Designing a minibinder against a carboxymuconolactone decarboxylase-like protein

The chemical problem at this site is how to cover greasy side chains while accommodating the charges right beside them. The target, a carboxymuconolactone decarboxylase-like domain-containing protein, presents a mostly helical surface where methionines and aromatic rings lie among lysines, carboxylates and amides. Burying the nonpolar groups is generally favorable, while taking water away from the polar ones has a cost unless they find new partners.

Target sequence: MENKRLNMYKAAPELYKAMMSLENALQQTSLTPIEKELIKIRASQINGCAFCLNMHTRDARKIGETEQRIYLLNAWHEAGDLYSESEKAILRLTEEITLISKGGVSAETYQHAEKVLGVSKLAEVIMAAVVINGWNRIAISTELPID

Starting binder, 64 residues: GPTHEELLEAAKRALRAAHADDDNEGNLRVMRDMKEMAETMNPSQLRLVIAFVAPGDPRFKPYL

Predicted starting complex, target first:
């Protein structure tokens, strides 16, 4: 089935390549592959991006993420010790960044994430969340199909 | 599944399909874009390139 909306690489190749440069820079962070996929999946759930959810749940399984952790991620607040304290700090921050218009990132969320992760990793989580939210917006705006 | 080299070749084919031309300028553009984007990419990032550059193209489904 042919996509009815523009292809960003064809329409704006230099801007698409800039997005890929940000994505590539995330390789050099202290974030683990699992932490990156949690950020990507959670933001994509909130934004309703099927293209990104399909890709990142597949990628997470390829690196050893469990079906249980994927299925329950949208309810992580109620999942007890299924996610570590670091993962919970990452997830709460990711949610507030993604839902930025609902009041920004609260002082409680920021201070807790800083305490648990440290300043350097906190910055990396913020940027990873920004980048996946950018991909979500591009994919949704251009109606990218799932495979 | 696909090797890293196979994903690189698939990304090249996807970039080439997006240009629609088979001239020297199109070939040079594909080679430049591969170098700028793919030189340090891991398999997950290469799949992102393929899926985004050639969305919904069944030729590339085996690489995703």
């Amino acid at each position: 089935m042919e996509n009815k909306r523009l292809n960003m690489y064809k329409a704006a190749p230099e801007l698409y390549k800039a997005m890929m440069s940000l994505e590539n820079a995330l390789q050099q962070t202290s974030l683990t592959p699992i932490e990156k996929e949690l950020i990507k999946i959670r933001a994509s759930q909130i934004n309703g991006c099927a293209f990104c959810l399909n890709m990142h749940t597949r990628d997470a399984r390829k690196i050893g993420e469990t079906e249980q952790r994927i299925y329950l991620l949208n309810a992580w607040h109620e999942a007890g010790d299924l996610y570590s304290e670091s993962e919970k700090a990452i997830l709460r921050l990711t949610e507030e960044i993604t839902l930025i218009s609902k009041g920004g990132v609260s002082a409680e969320t920021y201070q807790h994430a800083e305490k648990v992760l440290g300043v350097s990793k906190l910055a990396e989580v913020i940027m990873a969340a920004v980048v996946i939210n950018g991909w979500n917006r591009i994919a949704i705006s251009t109606e990218l199909p799932i495979d | 599944g696909p090797t890293h080299e196979e994903l690189l070749e698939a990304a090249k084919r996807a970039l080439r399909a997006a240009h629609a031309d088979d001239d020297n300028e199109g070939n040079l553009r594909v080679m430049r874009d591969m170098k700028e984007m793919a030189e340090t990419m891991n398999p997950s990032q290469l799949r992102l390139v393929i899926a985004f550059v050639a969305p919904g193209d069944p030729r590339f489904k085996p690489y995703l």

All structures and binding changes here come from computational predictions of each variant's interface, and none is measured.

At the start, the binder's first helix rests against target Tyr9, and its second crosses target Lys17 and Met20. Its third reaches target Met55, Asp59 and Trp135 before running into a terminal loop. Each candidate makes one or more changes to the binder, starting from the best design so far, and is compared with that design.

1. L48P is predicted to diminish binding. Binder Leu48, in the third helix, nestles among target Met20, Glu23, Met55 and Trp135, and the proline variant cannot be placed on the target with confidence. Proline has less reach and lacks the backbone NH that a helix uses for hydrogen bonding, so it probably harms both packing and helix. The starting design stays.

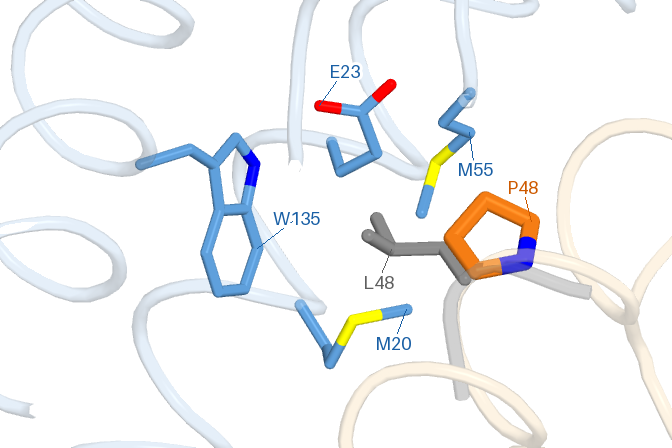
L48P beside target Met20, Glu23, Met55 and Trp135, with the old side chain in gray, the new one in orange and target residues in blue. Only one of the repeated predictions is pictured each time, with dashes for its possible hydrogen bonds; the text counts only contacts that most of the models share.

2. With R47E, predicted binding is weaker. Binder Arg47, also in the third helix, forms a salt bridge with target Asp59 while lying against the like-charged target Lys62. Glutamate might suit that lysine, but it would also face the aspartate with another negative charge. That is a likely cost, though there is no reliable complex to inspect. Arginine stays.

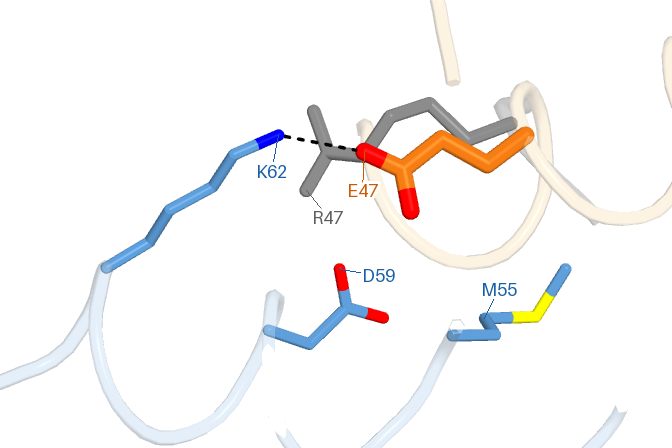
R47E with target Met55, Asp59 and Lys62.

3. S44D makes a poorer predicted binder. Near the start of the third helix, binder Ser44 hydrogen bonds to target Asp59. A hydroxyl can donate a hydrogen bond to a carboxylate, whereas a second carboxylate would normally repel it. This may be why the variant has no well-defined binding position, and the change is dropped.

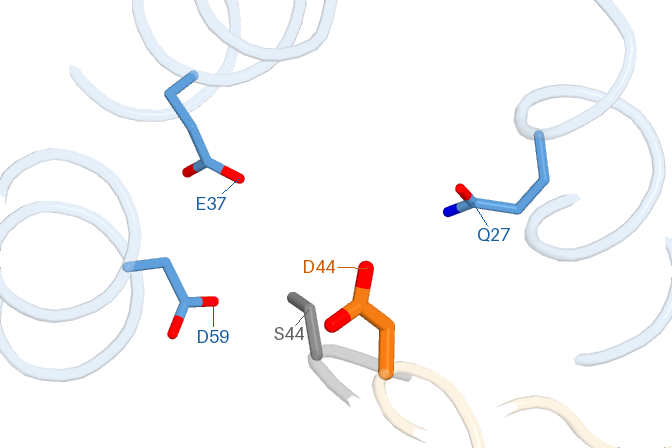
S44D with target Gln27, Glu37 and Asp59.

4. The modelled interaction gets weaker with R47K. Lysine preserves the charge that binder Arg47 offers target Asp59, yet its placement on the target is uncertain. Charge alone seems insufficient: arginine's longer reach and flat guanidinium group may meet the carboxylate in a way that an amine cannot. The starting design is kept.

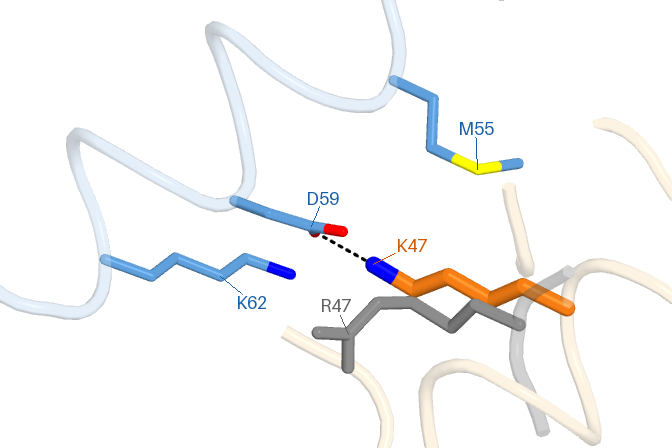
R47K near target Met55, Asp59 and Lys62.

5. D33Q/P55S/L64R is a far poorer predicted binder. In the second helix, binder Asp33 hydrogen bonds to target Tyr9 and forms a salt bridge with target Lys17. In the terminal loop, binder Pro55 rests on target Leu144 and Pro145, and binder Leu64 makes a backbone hydrogen bond to target Lys62. No dependable complex emerges after the changes. A lost charge pair, a looser loop or a new positive charge near the target's lysine could each contribute, and none of the changes is kept.

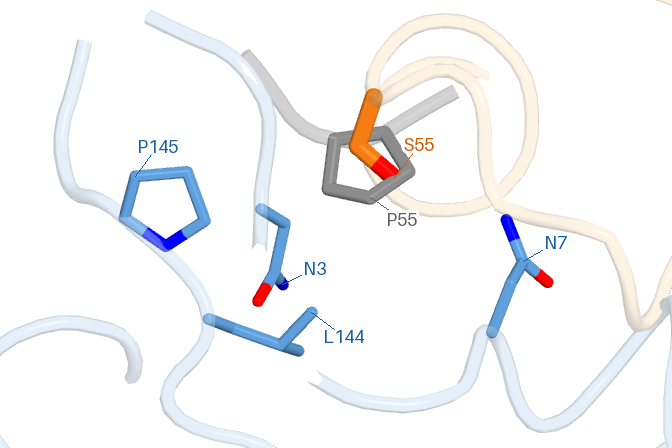
P55S, with the variant laid onto the earlier design's pose, beside target Asn3, Asn7, Leu144 and Pro145.

6. R47H is predicted to diminish binding. Histidine is shorter than arginine and mostly uncharged at neutral pH, making it an unlikely substitute in the salt bridge to target Asp59. The bound arrangement is again unresolved. Together with glutamate and lysine, this suggests that binder position 47 needs both the charge and the shape of arginine, which stays.

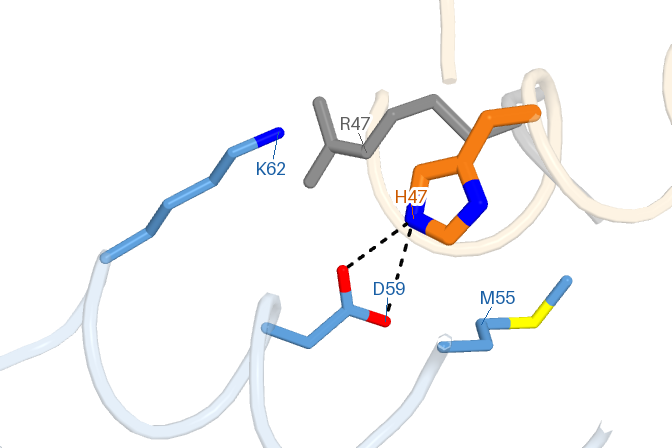
R47H alongside target Met55, Asp59 and Lys62.

7. For K61S, predicted binding is weaker. Binder Lys61 lies in the terminal loop against target Asp147, without a modelled salt bridge. Serine gives up both the length for that contact and any general attraction to the acid. Either loss could matter, but the variant's position is too uncertain to tell. Lysine is retained.

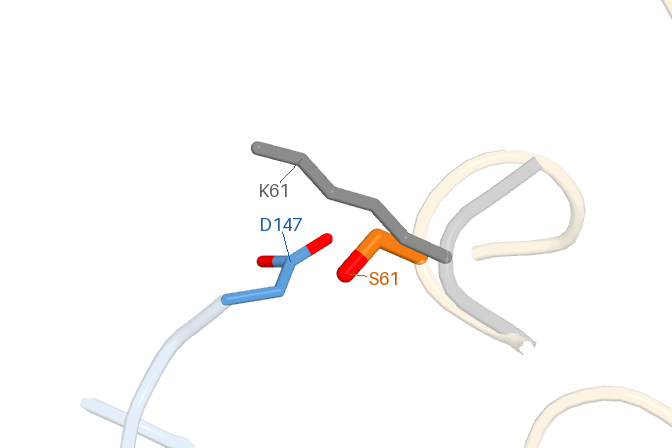
K61S with target Asp147.

8. L48K/V53I/L64V is predicted to boost binding. Binder Lys48 still lies against target Glu23, Met55 and Trp135, but loses leucine's contact with target Met20. At the end of the third helix, binder Ile53 keeps valine's backbone hydrogen bond to target Asn7 and its packing with target Tyr9 and Tyr16. The backbone hydrogen bond at binder position 64 moves from target Lys62 to Arg58. Elsewhere, binder Val30 gains contact with target Tyr9, Pro13 and Glu14, suggesting that the binder settles a little differently. This candidate alone cannot assign credit, and all three changes are carried forward in the new best design so far.

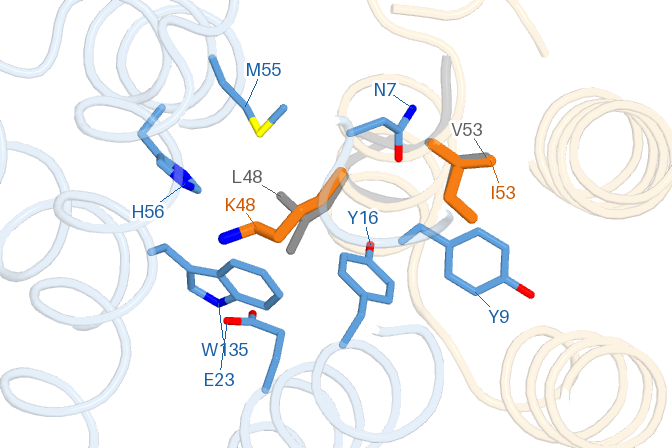
L48K and V53I with target Asn7, Tyr9, Tyr16, Glu23, Met55, His56 and Trp135.

9. With D33L, the modelled interaction gets much weaker. In the best design so far, binder Asp33 sits against target Lys17 and forms a salt bridge with it. Leucine could touch the lysine's hydrocarbon stem but offers nothing to its charged tip, a plausible reason why no convincing complex appears. Aspartate stays.

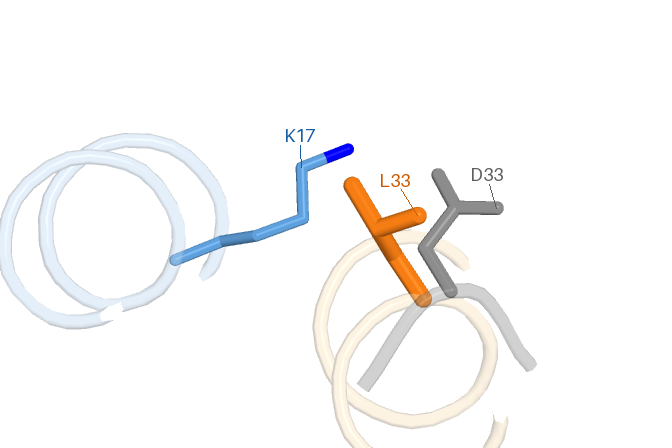
D33L, with the variant laid onto the earlier design's pose, next to target Lys17.

10. L15G gives a much poorer predicted binder. Binder Leu15, in the first helix, presses against target Tyr9, which glycine only grazes. Contacts also disappear farther away, between binder Gln45 and target Met20 and between binder Lys48 and target Glu23. Glycine removes nonpolar surface and tends to destabilize helices, so it may disturb how the whole binder sits. The change is discarded.

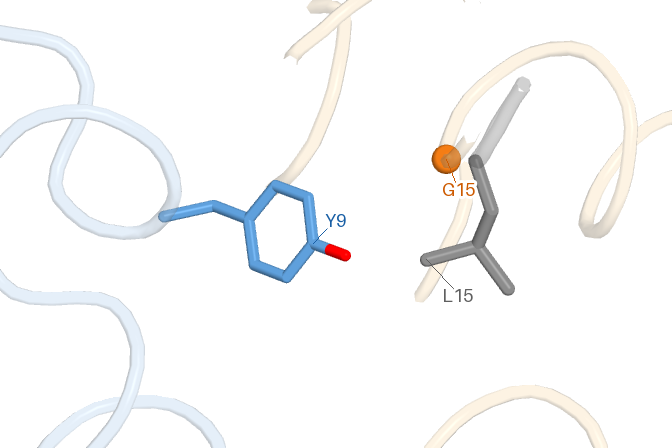
L15G with target Tyr9.

11. Predicted binding is far weaker for L15G/V30A/I53L. All three original binder residues touch target Tyr9, and binder Val30 also reaches from the second helix to target Pro13, Glu14 and Lys17. The variant has no trustworthy bound structure, perhaps because the cover around the tyrosine is thinned. Since L15G alone already causes a large loss, this says little about the other two changes. None is kept.

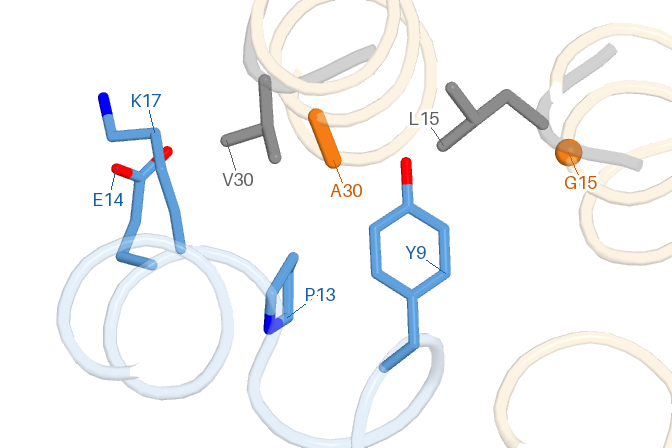
V30A and L15G with target Tyr9, Pro13, Glu14 and Lys17.

12. G56W leaves predicted binding about the same. Binder Gly56, in the terminal loop, only brushes target Pro145 and Asp147. Tryptophan lies against target Lys4 and Pro145, and binder Gln45 gains contact with target Glu23. The added contacts bring no clear benefit, possibly because the ring meets the ends of the target chain, which may be mobile. Glycine stays.

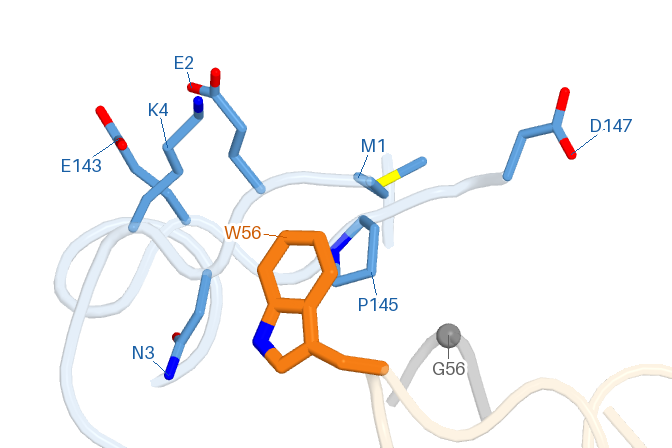
G56W with target residues including Lys4, Pro145 and Asp147.

13. With G56R, the modelled interaction is essentially unchanged. Where glycine makes little contact, arginine hydrogen bonds to the backbone of target Met1 and touches target Glu2, Asn3 and Pro145. Both an aromatic and a charged side chain are thus tolerated without gain, suggesting that binder position 56 is peripheral. This change is not carried forward either.

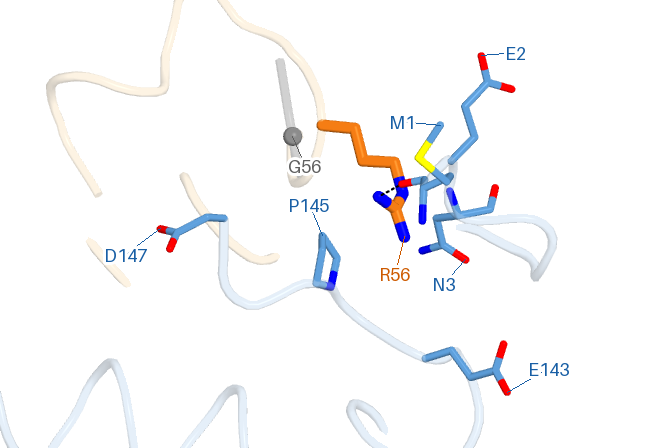
G56R with target residues including Met1, Glu2, Asn3 and Pro145.

14. K48L makes a better predicted binder. Restoring leucine in the third helix recovers the contact with target Met20 and keeps those with target Glu23, Met55 and Trp135. Binder Gln45 also picks up packing against target Glu23. Despite that glutamate, the methionines and tryptophan seem to prefer a branched hydrocarbon to a charged amine, so candidate 8 probably improves in spite of its lysine. This becomes the best design so far, carrying V53I/L64V.

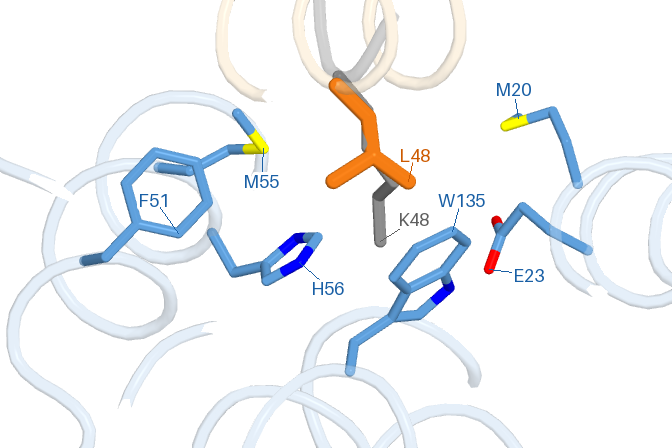
K48L among target Met20, Glu23, Phe51, Met55, His56 and Trp135.

15. M41L/N42T/I53V is predicted to diminish binding greatly. In the loop between the second and third helices, binder Leu41 keeps methionine's contact with target Met20 and adds target Asn24. Binder Thr42 rests on target Gln27, which asparagine hardly reaches, and binder Val53 keeps isoleucine's contacts. Farther off, binder Asp33 gains a hydrogen bond to target Tyr9, and binder Glu36 a salt bridge to target Lys17. However, binder His19 and Val30 lose their packing against target Tyr9, and Val30 also leaves target Pro13. The lost packing may outweigh the gains, although the contacts do not clearly explain so large a drop. The candidate is set aside.

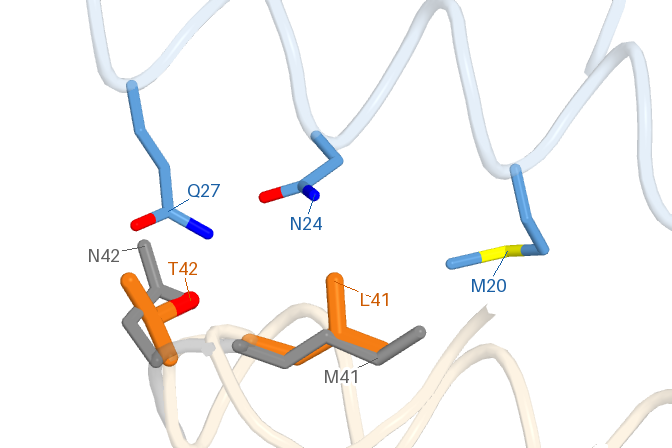
M41L and N42T with target Met20, Asn24 and Gln27.

16. With I53V alone, predicted binding is stronger. Like isoleucine, valine makes a backbone hydrogen bond to target Asn7 and touches target Tyr9, and binder Pro55 now meets target Asn7 too. The smaller side chain may let the neighboring loop settle closer. This also points to M41L/N42T, singly or together, as the trouble in candidate 15. Valine is kept in the new best design so far.

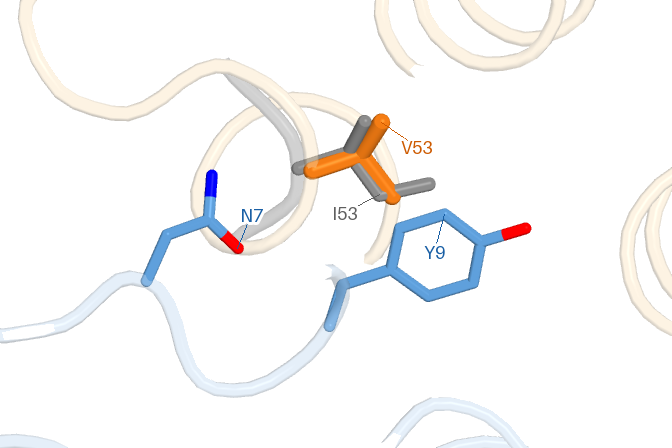
I53V with target Asn7 and Tyr9.

17. M34E is a far poorer predicted binder. From the second helix, binder Met34 lies across target Tyr16, Lys17 and Met20. Glutamate could in principle pair with the lysine, but it would also bring a carboxylate against an aromatic ring and a methionine. The cost of shedding water there probably dominates, though the variant yields no reliable structure to check. Methionine stays.

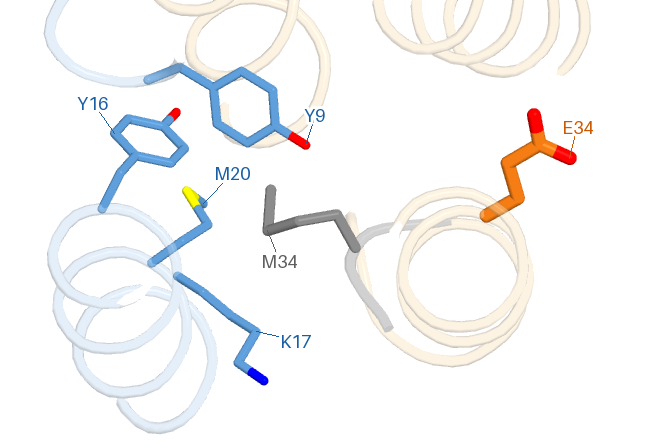
M34E, with the variant laid onto the earlier design's pose, near target Tyr9, Tyr16, Lys17 and Met20.

18. The modelled interaction gets weaker with M37Q. Binder Met37, in the second helix, covers target Met20, Ser21 and Asn24. Glutamine replaces this packing with hydrogen bonds to Ser21 and Asn24. Binder Met41 gains contact with target Asn24, but binder Thr40 loses its hydrogen bond to that residue, and binder Asp33 no longer packs against target Lys17. The new hydrogen bonds, which must compete with water, apparently fail to repay these losses. The change is dropped.

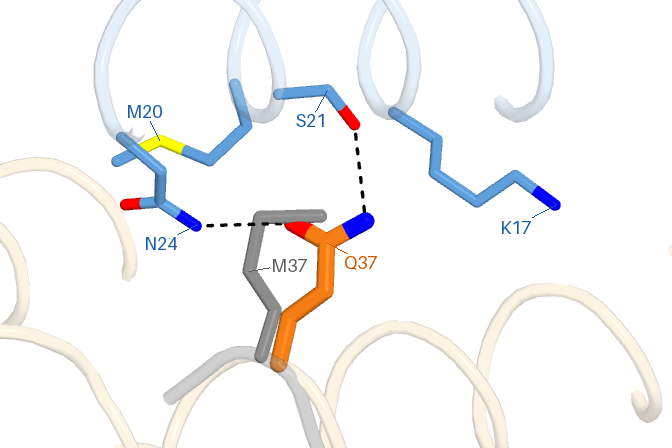
M37Q with target Lys17, Met20, Ser21 and Asn24.

The best design overall is candidate 16: GPTHEELLEAAKRALRAAHADDDNEGNLRVMRDMKEMAETMNPSQLRLVIAFVAPGDPRFKPYV

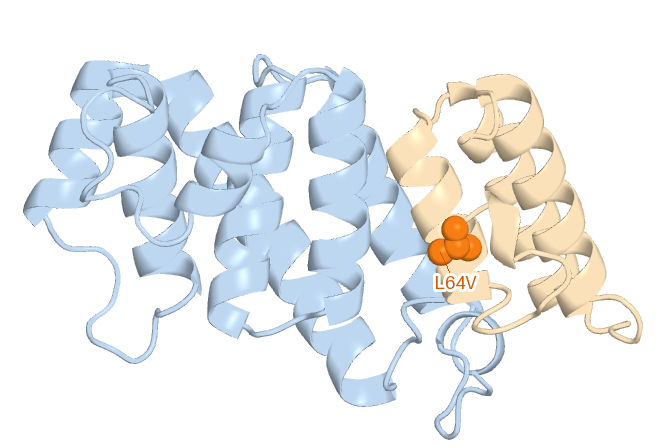
The whole final complex, with the target in pale blue, the binder in pale orange and the side chain that differs from the start, L64V, as orange spheres.

This design is a far better predicted binder than the start, and its interface is modelled with confidence. Because positions 48 and 53 return to their original residues, L64V is the only remaining difference, so the overall gain belongs to it. Its backbone hydrogen bond goes to target Arg58 in place of Lys62, but that switch alone does not explain the size of the effect.

The predictions favor a binder that covers the target's nonpolar patches with well-fitted side chains. Around target Tyr9, that means binder Leu15, Ala18, Val30 and Val53, with His19 adding a hydrogen bond and valine preferred to isoleucine at 53. Around target Met20, it means methionines at binder positions 34 and 37 and leucine at 48, which also reaches target Met55 and Trp135. Binder Phe52 supplies an aromatic ring against target Tyr16, Trp135 and Ile138, although no candidate tests it.

At the polar borders, the predictions favor specific partners: binder Asp33 for target Lys17, binder Ser44 and Arg47 for target Asp59, and binder Lys61 beside target Asp147. They prefer valine to leucine at binder position 64 and show no benefit from tryptophan or arginine at 56. They argue against proline or glycine at the helical packing positions tested, acids facing target Asp59, polar replacements around target Met20, and the M41L/N42T pair in the connecting loop.